# Shaping an antibody against a Gimesia plasmid stabilization protein

The surface this antibody Fv covered, on a plasmid stabilization system protein from Gimesia, was mostly helical, with strands along one side. It was rich in charge, with arginines, lysines and glutamates interspersed with a tyrosine and a few aliphatic side chains.

Target sequence: MTFRVELSRRAETDIKGIYSYIRKHGPADPNAWKNGLEQKLANLEQFPEACSLAPENDYTREEIRQALYGPFRIVFTIREQRVFVISIRHAARRFLQNDEIDKIK

Starting design: VH: QVQLQQSGPRLVRPSQTLSLTCAISGDSTDSLLIYWSWIRQSPSRGLEWLGRTNFKNRSGNDYAVSVKSRITVNPDTSRNQFTLQLNSVTPEDTALYYCARGSIIGRVFGIWGQGTLVTVSS VL: QSALTQPASVSGSPGQSITISCTGTSSDVEGLEYVSWYQQHPDKAPKVLLYEVDERPSGVSSRFSGSKSGNTASLTISGLQAEDQADYHCSSYVADFSTVFGGGTKLTVL

Folding the sequences together gives this model.
Amino acid sequence: MTFRVELSRRAETDIKGIYSYIRKHGPADPNAWKNGLEQKLANLEQFPEACSLAPENDYTREEIRQALYGPFRIVFTIREQRVFVISIRHAARRFLQNDEIDKIK
Amino acid sequence: QVQLQQSGPRLVRPSQTLSLTCAISGDSTDSLLIYWSWIRQSPSRGLEWLGRTNFKNRSGNDYAVSVKSRITVNPDTSRNQFTLQLNSVTPEDTALYYCARGSIIGRVFGIWGQGTLVTVSS
Amino acid sequence: QSALTQPASVSGSPGQSITISCTGTSSDVEGLEYVSWYQQHPDKAPKVLLYEVDERPSGVSSRFSGSKSGNTASLTISGLQAEDQADYHCSSYVADFSTVFGGGTKLTVL
Repeated sequence: MTFRVELSRRAETDIKGIYSYIRKHGPADPNAWKNGLEQKLANLEQFPEACSLAPENDYTREEIRQALYGPFRIVFTIREQRVFVISIRHAARRFLQNDEIDKIK
Repeated sequence: QVQLQQSGPRLVRPSQTLSLTCAISGDSTDSLLIYWSWIRQSPSRGLEWLGRTNFKNRSGNDYAVSVKSRITVNPDTSRNQFTLQLNSVTPEDTALYYCARGSIIGRVFGIWGQGTLVTVSS
Repeated sequence: QSALTQPASVSGSPGQSITISCTGTSSDVEGLEYVSWYQQHPDKAPKVLLYEVDERPSGVSSRFSGSKSGNTASLTISGLQAEDQADYHCSSYVADFSTVFGGGTKLTVL
């Protein structure tokens, strides 16, 4: 079964912010980061249900999963045959709250 | 390298649907991070972003509030093009219409079509 | 009325520096973090000069520079040349994931 991966508007904002940060501060290549992220997102089309449950599951209405990309968490939920990417967050940042998750609907 | 070629009628009657096509050459449309927009320009409103689409992200369509009830932007992967449909036009929709390639990185329109002047008149 | 305000016109002499402002006029403009600037000559499509306030794409002259302070972004053109005579547009991201443009500034090179 192949899933359609979709980016929430919050996830778009997160990608833009991380890219800009790497461009301004990193020795890392921001384009290499972007290309690796696109590949990781594409991989979710095949086996999104094999990804671990995210810590947010302890208090959320929906089942929340994550995939790791270096120090970043790709946080998503599965709805029917669609993977909704909620956010892309550095692992050291706070977990999402229910109201933040509910807004992506 | 990447080029956008516009086509479509230059005269549309009030109440009809304005339809324009933007053909893409020299680029792939399989990125979740590249968006394809329609932007129009008139003396009274200046540049006005109308909407965007993504060929891969089905949740990637967004439309300006001012036209949201009348607009559709459709990607066509097989023809490597995307279209604008604007329903129920009035003379206030008379404008120079551009398509443009943008990225969520930088929120910038780096590549523009040549422009199509559309007149809405009886 | 646009959420971004630009002066309707500015002028300068060859060799001078000029600055065009772009001011956010509503809470919908998120601190001008993602301001872009476009140059448009008559009968031509806009061409990007700057994005993310001060980033210059490859091929754009270093005479074009950008900055921001508070709710105002600025485009500075140094060493003004006759070919700089054009319309200049700023744009910004809006919180609901749309883009807004300023009203445009006509630059006249005297």

All structures and binding effects here were computed rather than measured, and they may not hold in reality. Antibody residues carry HC (heavy chain) or LC (light chain), and unprefixed residues belong to the target. Numbering runs sequentially along each chain rather than following an antibody scheme. Each trial was built on and compared with the working design, the best variant up to that point.

## Trial 1: HC R58Q, HC I104Y, LC F97Y

Binding was modelled for HC R58Q, HC I104Y and LC F97Y, which together hurt it. HC Arg58 had rested against the like-charged Arg4, HC Ile104 against Glu12 and Ile15, and LC Phe97 against Arg9. The variant could not be placed reliably on the target, so the cause stayed unclear.

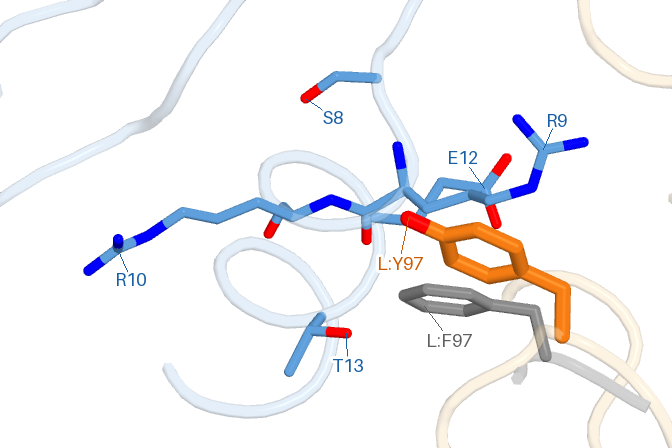
LC F97Y overlaid on the earlier pose near Arg9, Glu12 and Thr13, with the old side chain gray, the new one orange and target residues blue. Each close-up shows one of several predicted models, with close polar atoms joined by dashes; some don't hold up in repeat predictions, and the text doesn't count them.

## Trial 2: HC L32D, HC S59W, HC I105D

The predicted verdict on HC L32D, HC S59W and HC I105D was reduced binding. HC Leu32 had packed against Leu41 and HC Ile105 against Tyr19, while HC Ser59 hydrogen-bonded to Glu6. No dependable pose emerged, but putting charged aspartates at hydrophobic contacts was plausibly costly.

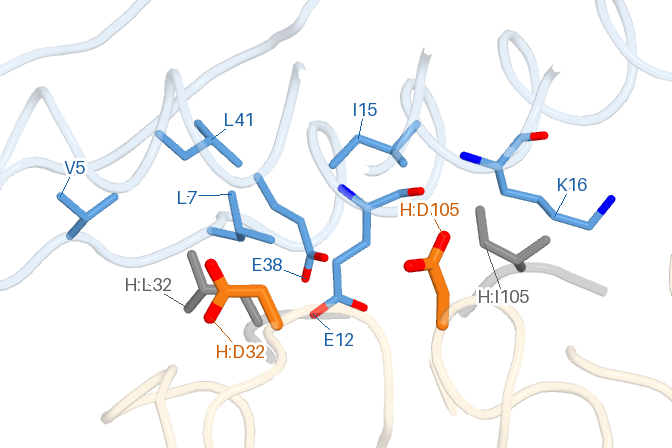
HC I105D and HC L32D overlaid on the earlier pose near Val5, Ile15, Lys16 and Leu41.

## Trial 3: HC L32D, HC R107L, LC F97Y

Against the working design, HC L32D, HC R107L and LC F97Y were predicted to bind more weakly. HC Arg107 had only grazed Glu12 and Thr13, whereas the other two positions had packed against Leu41 and Arg9. The new arrangement was uncertain. HC L32D and LC F97Y had each appeared in an earlier losing set, but neither was tested alone.

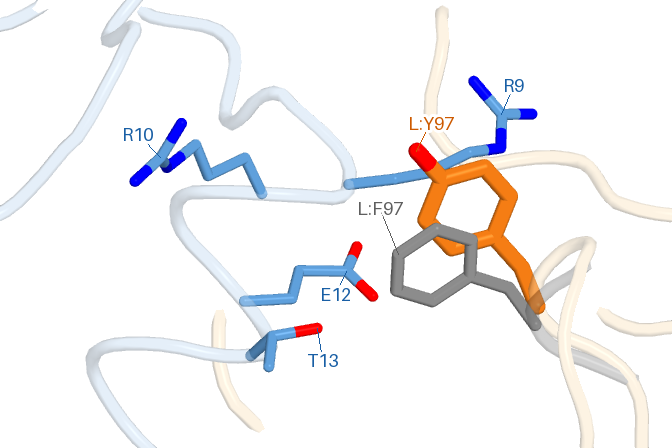
LC F97Y overlaid on the earlier pose beside Arg9, Arg10, Glu12 and Thr13.

## Trial 4: HC N57I, HC I104E, LC E55R

When HC N57I, HC I104E and LC E55R were evaluated, they hurt predicted binding. No convincing complex formed, though chemistry suggested several reasons. HC Ile57 lacked the amide that had hydrogen-bonded to the Leu7 backbone, HC Glu104 would have faced the acidic Glu12, and LC Arg55 would have approached the basic Arg23 and Lys24.

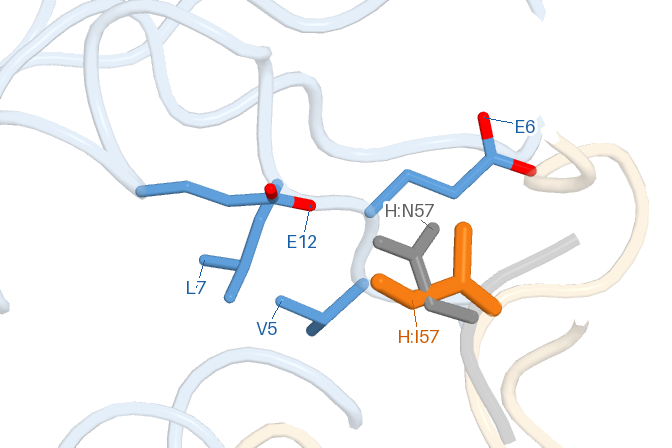
HC N57I overlaid on the earlier pose beside Val5, Glu6, Leu7 and Glu12.

## Trial 5: HC K56V

The computed verdict on HC K56V was essentially unchanged binding. In CDR-H2, HC Lys56 had formed a salt bridge with Glu45, while the valine merely brushed Val5. The lysine's bridge apparently brought little net benefit, and the starting sequence remained the working design.

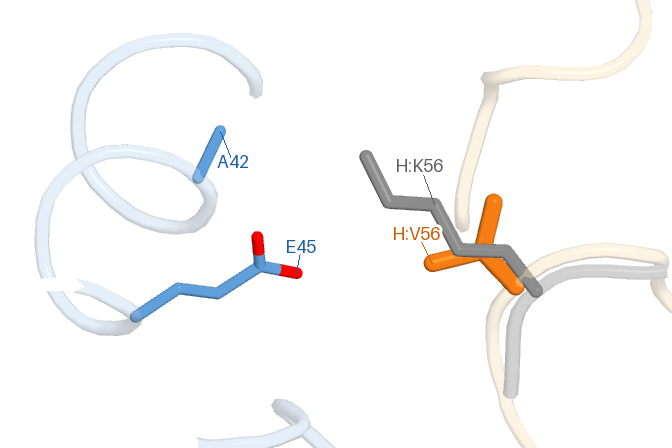
HC K56V beside Ala42 and Glu45.

## Trial 6: HC K56R

Compared with the working design, HC K56R was predicted to bind more strongly, and it was carried forward. Arginine kept the Glu45 salt bridge. Elsewhere, HC Arg107 settled against Lys16 and HC Arg58 approached Arg82, both like-charge pairings. Since lysine and valine had performed alike, charge alone seemed insufficient; arginine's longer reach and broad guanidinium group may have engaged the glutamate better.

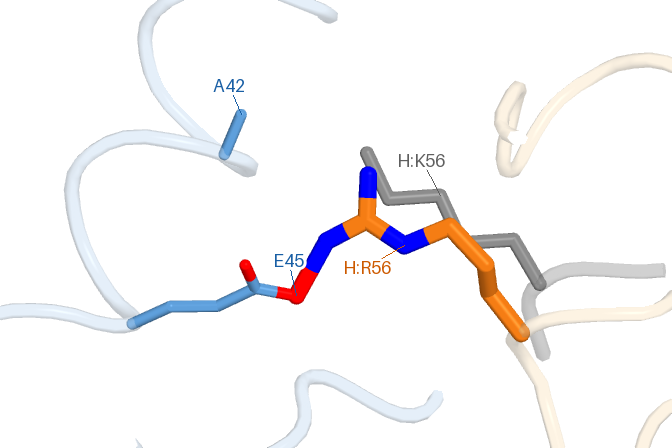
HC K56R beside Ala42 and Glu45.

## Trial 7: HC N61E

Binding was modelled for HC N61E, which neither helped nor hurt. HC Asn61 only skimmed Arg9 in the working design, and the glutamate found no lasting partner. An opposite charge nearby was not enough to produce a salt bridge, and the change was dropped.

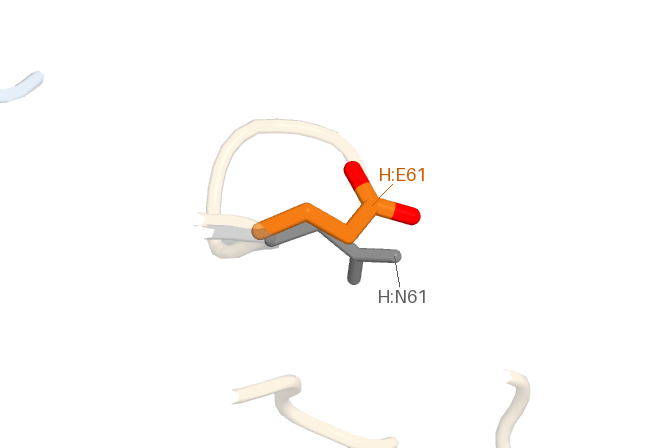
HC N61E, with no target residue close enough to be drawn.

## Trial 8: HC S59E

For HC S59E, the predicted verdict was about the same binding. HC Ser59 had lightly touched Glu6, Leu7, Arg9 and Phe84, and the glutamate brushed only Glu6. Packing of HC Asn57 on Leu7 and HC Arg58 on Arg4 also disappeared at no evident cost. Serine stayed.

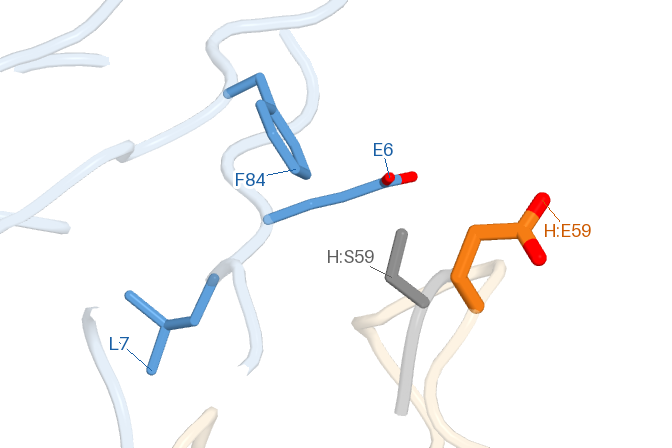
HC S59E beside Glu6, Leu7 and Phe84.

## Trial 9: HC S31K, HC I104L, HC I105V

Against the working design, HC S31K, HC I104L and HC I105V gave far stronger predicted binding, and all were kept. HC Lys31 packed against Glu38, replacing the serine's hydrogen bond. In CDR-H3, HC Leu104 retained Glu12 and Ile15, HC Val105 retained Ile15, Tyr19 and Lys34, and both added Lys16.

Among other shifts, HC Leu33 gained a backbone hydrogen bond to Glu38 but left Lys34, and the charge of HC Arg107 no longer crowded Lys16. A better hydrophobic fit along the helix was a plausible explanation, though no single change could be credited.

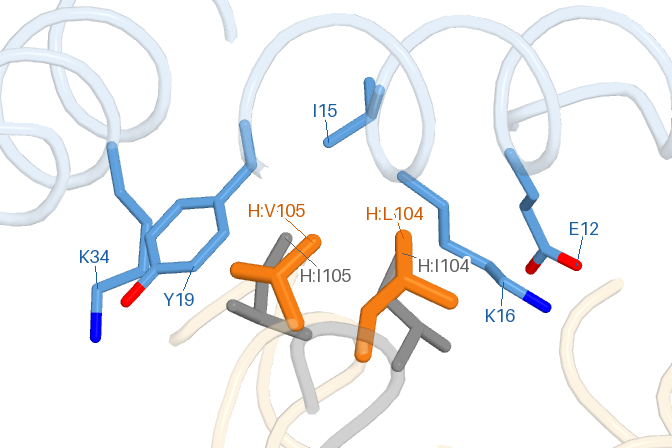
HC I105V and HC I104L among Glu12, Ile15, Lys16, Tyr19 and Lys34.

## Trial 10: HC R58Q, HC N61D, LC Y93A

Binding was computed for HC R58Q, HC N61D and LC Y93A, which hurt it, so they were discarded. HC Gln58 kept the arginine's contact with Glu6 and added Arg4, while HC Asp61, like the asparagine, hardly reached Arg9. LC Ala93 lost the tyrosine's packing against Lys16, and HC Leu104 also left that lysine as the positive HC Arg107 drew near. Poorer surroundings for Lys16 may have driven the decline.

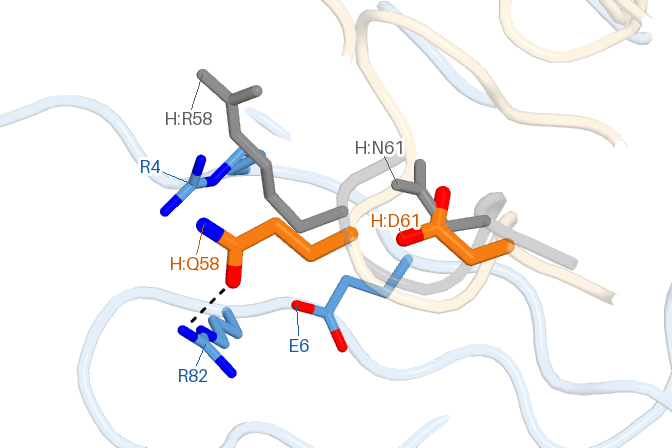
HC R58Q and HC N61D with Arg4, Glu6 and Arg82.

## Trial 11: HC L32K, HC Y35K, LC E55S

The predicted verdict on HC L32K, HC Y35K and LC E55S was greatly reduced binding. HC Leu32 had nestled against Val5 and Leu41, HC Tyr35 had hydrogen-bonded to Glu12, and LC Glu55 had formed a salt bridge with Arg23. The variant had no trustworthy pose, perhaps because it put charge into a hydrophobic patch while disturbing both polar anchors.

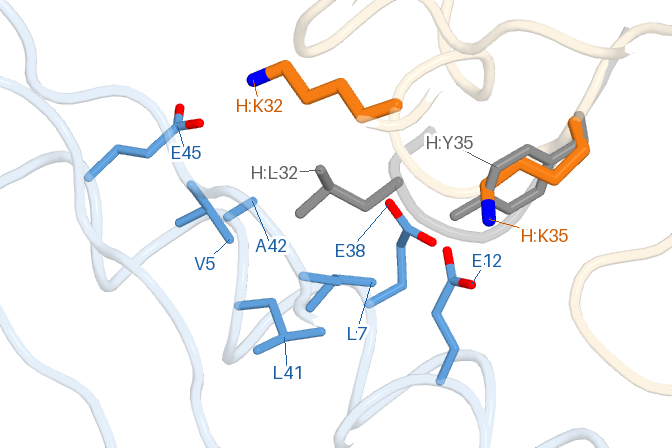
HC L32K and HC Y35K overlaid on the earlier pose near Val5, Glu12, Glu38 and Leu41.

## Trial 12: HC N57S, HC S103N, LC Y34L

Relative to the working design, HC N57S, HC S103N and LC Y34L were predicted to bind far more weakly. HC Asn57 had lain against Glu6 and Leu7, bonding to the latter's backbone. HC Ser103 had grazed Lys34, and LC Tyr34 had leaned on Lys16. The shorter HC Ser57 and LC Leu34 may have fallen short of their partners, but the pose was too uncertain to tell.

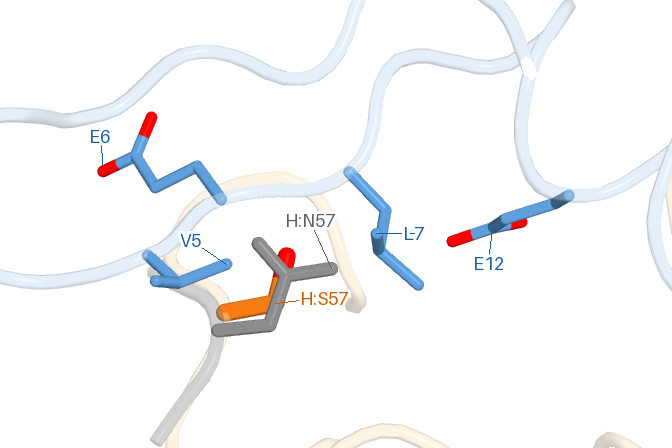
HC N57S with Val5, Glu6, Leu7 and Glu12.

## Trial 13: HC G106L, LC Y51D

Evaluated together, HC G106L and LC Y51D neither helped nor hurt predicted binding, and neither was kept. HC Leu106 pressed against Tyr19, which glycine had scarcely reached, and LC Asp51 bridged to Arg23 from a previously idle framework position. Losses may have offset these gains: HC Leu104 left Lys16 and HC Val105 left Ile15. Lys16 also switched its salt bridge from LC Glu30 to LC Glu52.

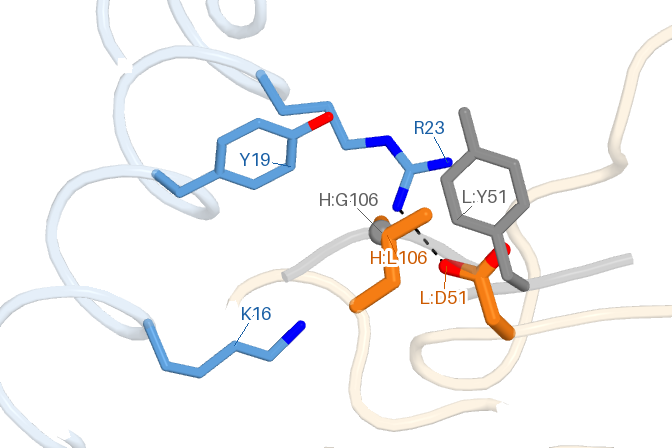
HC G106L and LC Y51D with Lys16, Tyr19 and Arg23.

## Trial 14: LC Y51D

The computed verdict on LC Y51D alone was unchanged binding. Neither tyrosine nor aspartate held a steady target contact here, so the previous trial's Arg23 bridge may have depended on HC Leu106. The tyrosine stayed.

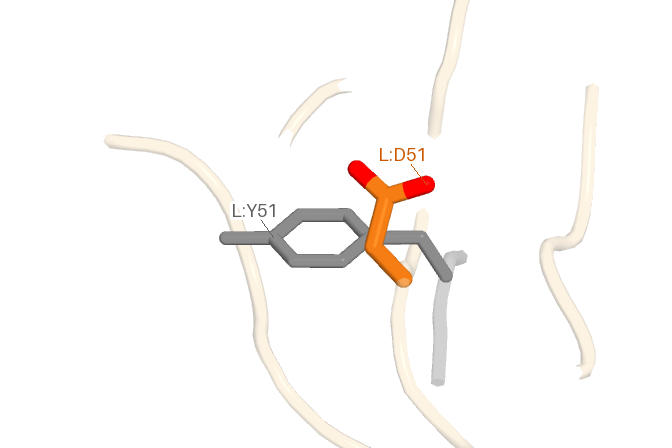
LC Y51D, with no target residue near enough to be shown.

## Trial 15: HC K31N, LC Y34W

Against the working design, HC K31N with LC Y34W was predicted to bind more strongly, and both were carried forward. HC Asn31 packed against Glu38 as lysine had. In CDR-L1, LC Trp34 extended the tyrosine's Lys16 contact to Tyr19 and Ser20.

Hydrogen bonds formed from HC Ser103 and HC Val105 to Lys34 and from LC Glu52 to Tyr19, while those from HC Leu33 to Glu38 and HC Ser59 to Glu6 vanished. The larger ring's coverage of the helix probably contributed, although it was not tested separately.

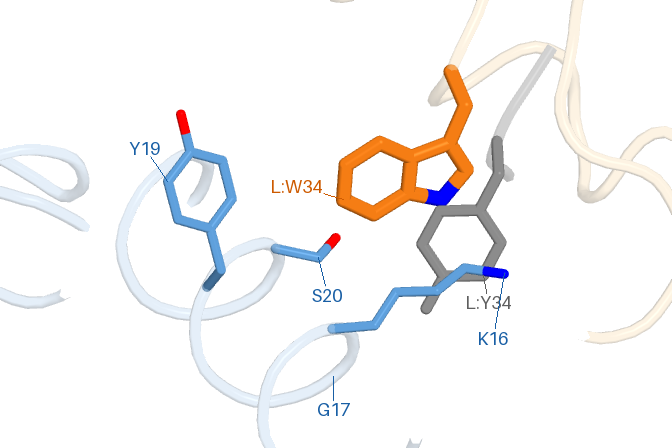
LC Y34W beside Lys16, Gly17, Tyr19 and Ser20.

## Trial 16: HC L32M, LC F97W

Binding was modelled for HC L32M and LC F97W, which hurt it badly. HC Met32 kept Val5 and reached Leu7, but lost Leu41 and the backbone hydrogen bond to Glu38. LC Trp97 kept Thr13 and Lys16, adding a hydrogen bond to the former, but gave up the phenylalanine's packing on Arg9 and Glu12. Both changes preserved hydrophobic character, suggesting that shape mattered at one or both sites.

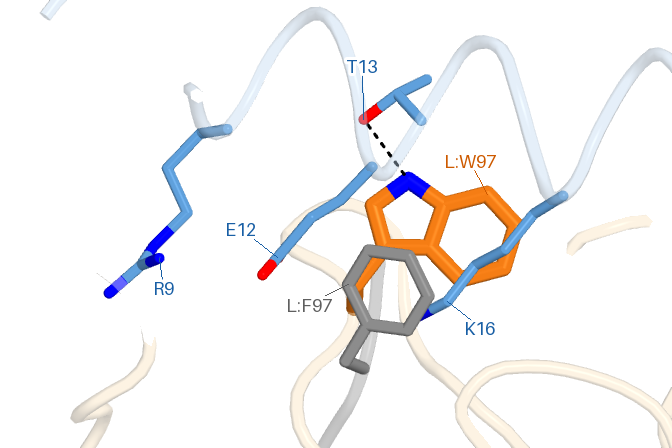
LC F97W among Arg9, Glu12, Thr13 and Lys16.

## Trial 17: HC R58S, HC L104I, LC Y93F

The predicted verdict on HC R58S, HC L104I and LC Y93F was sharply reduced binding. HC Ser58 traded packing on Glu6 and Arg82 for a hydrogen bond to Glu6. HC Ile104 kept Glu12 but lost Ile15, and LC Phe93 only brushed Lys16, where tyrosine had packed. HC Val105 also left Lys16, so a looser fit along this helix may have been responsible.

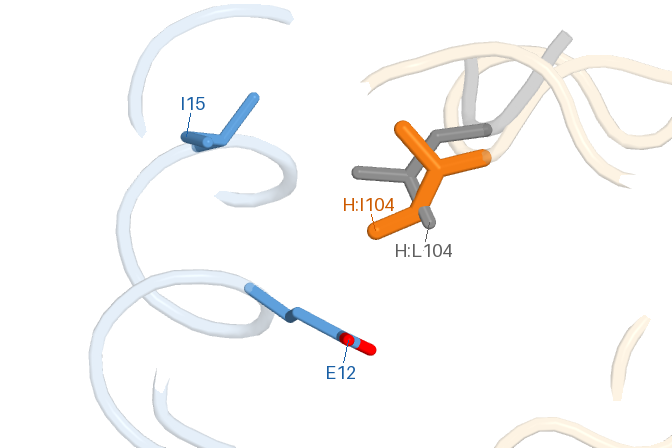
HC L104I beside Glu12 and Ile15.

## What this target wants from a binder

The best design was that of trial 15, with far better predicted binding than the start and a confidently modelled interface. Its net changes were HC S31N, HC K56R, HC I104L, HC I105V and LC Y34W.

Final design: VH: QVQLQQSGPRLVRPSQTLSLTCAISGDSTDNLLIYWSWIRQSPSRGLEWLGRTNFRNRSGNDYAVSVKSRITVNPDTSRNQFTLQLNSVTPEDTALYYCARGSLVGRVFGIWGQGTLVTVSS VL: QSALTQPASVSGSPGQSITISCTGTSSDVEGLEWVSWYQQHPDKAPKVLLYEVDERPSGVSSRFSGSKSGNTASLTISGLQAEDQADYHCSSYVADFSTVFGGGTKLTVL

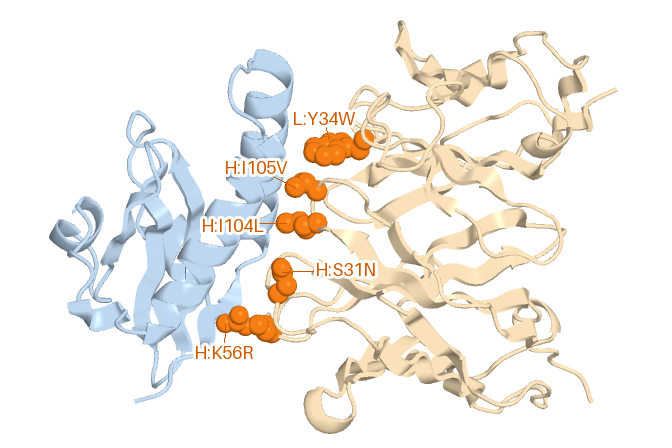
The whole final complex, with the target pale blue, the binder pale orange and side chains that differ from the start as orange spheres.

The predictions favored closely fitted nonpolar and aromatic side chains along the helix from Arg9 to Ser20: aliphatic HC Leu104 and HC Val105, joined by the rings of LC Trp34, LC Tyr93 and LC Phe97 around Lys16. HC Leu32 covered the separate hydrophobic patch at Val5 and Leu41.

Around this core, they favored matched polar partners. HC Arg56, the only improvement isolated on its own, paired with Glu45. HC Arg52 and HC Tyr35 held Glu12, HC Asp62 met Arg9, HC Asn57 bonded to the Leu7 backbone, and acidic LC residues faced Lys16, Arg23 and Lys24.

They disfavored combinations that put charge at HC positions 32, 104 or 105, stripped rings from around Lys16, or replaced HC Asn57 or LC Phe97. Extra acids at the fringe brought no predicted gain, and even conservative swaps fared poorly when they came with looser packing in the core.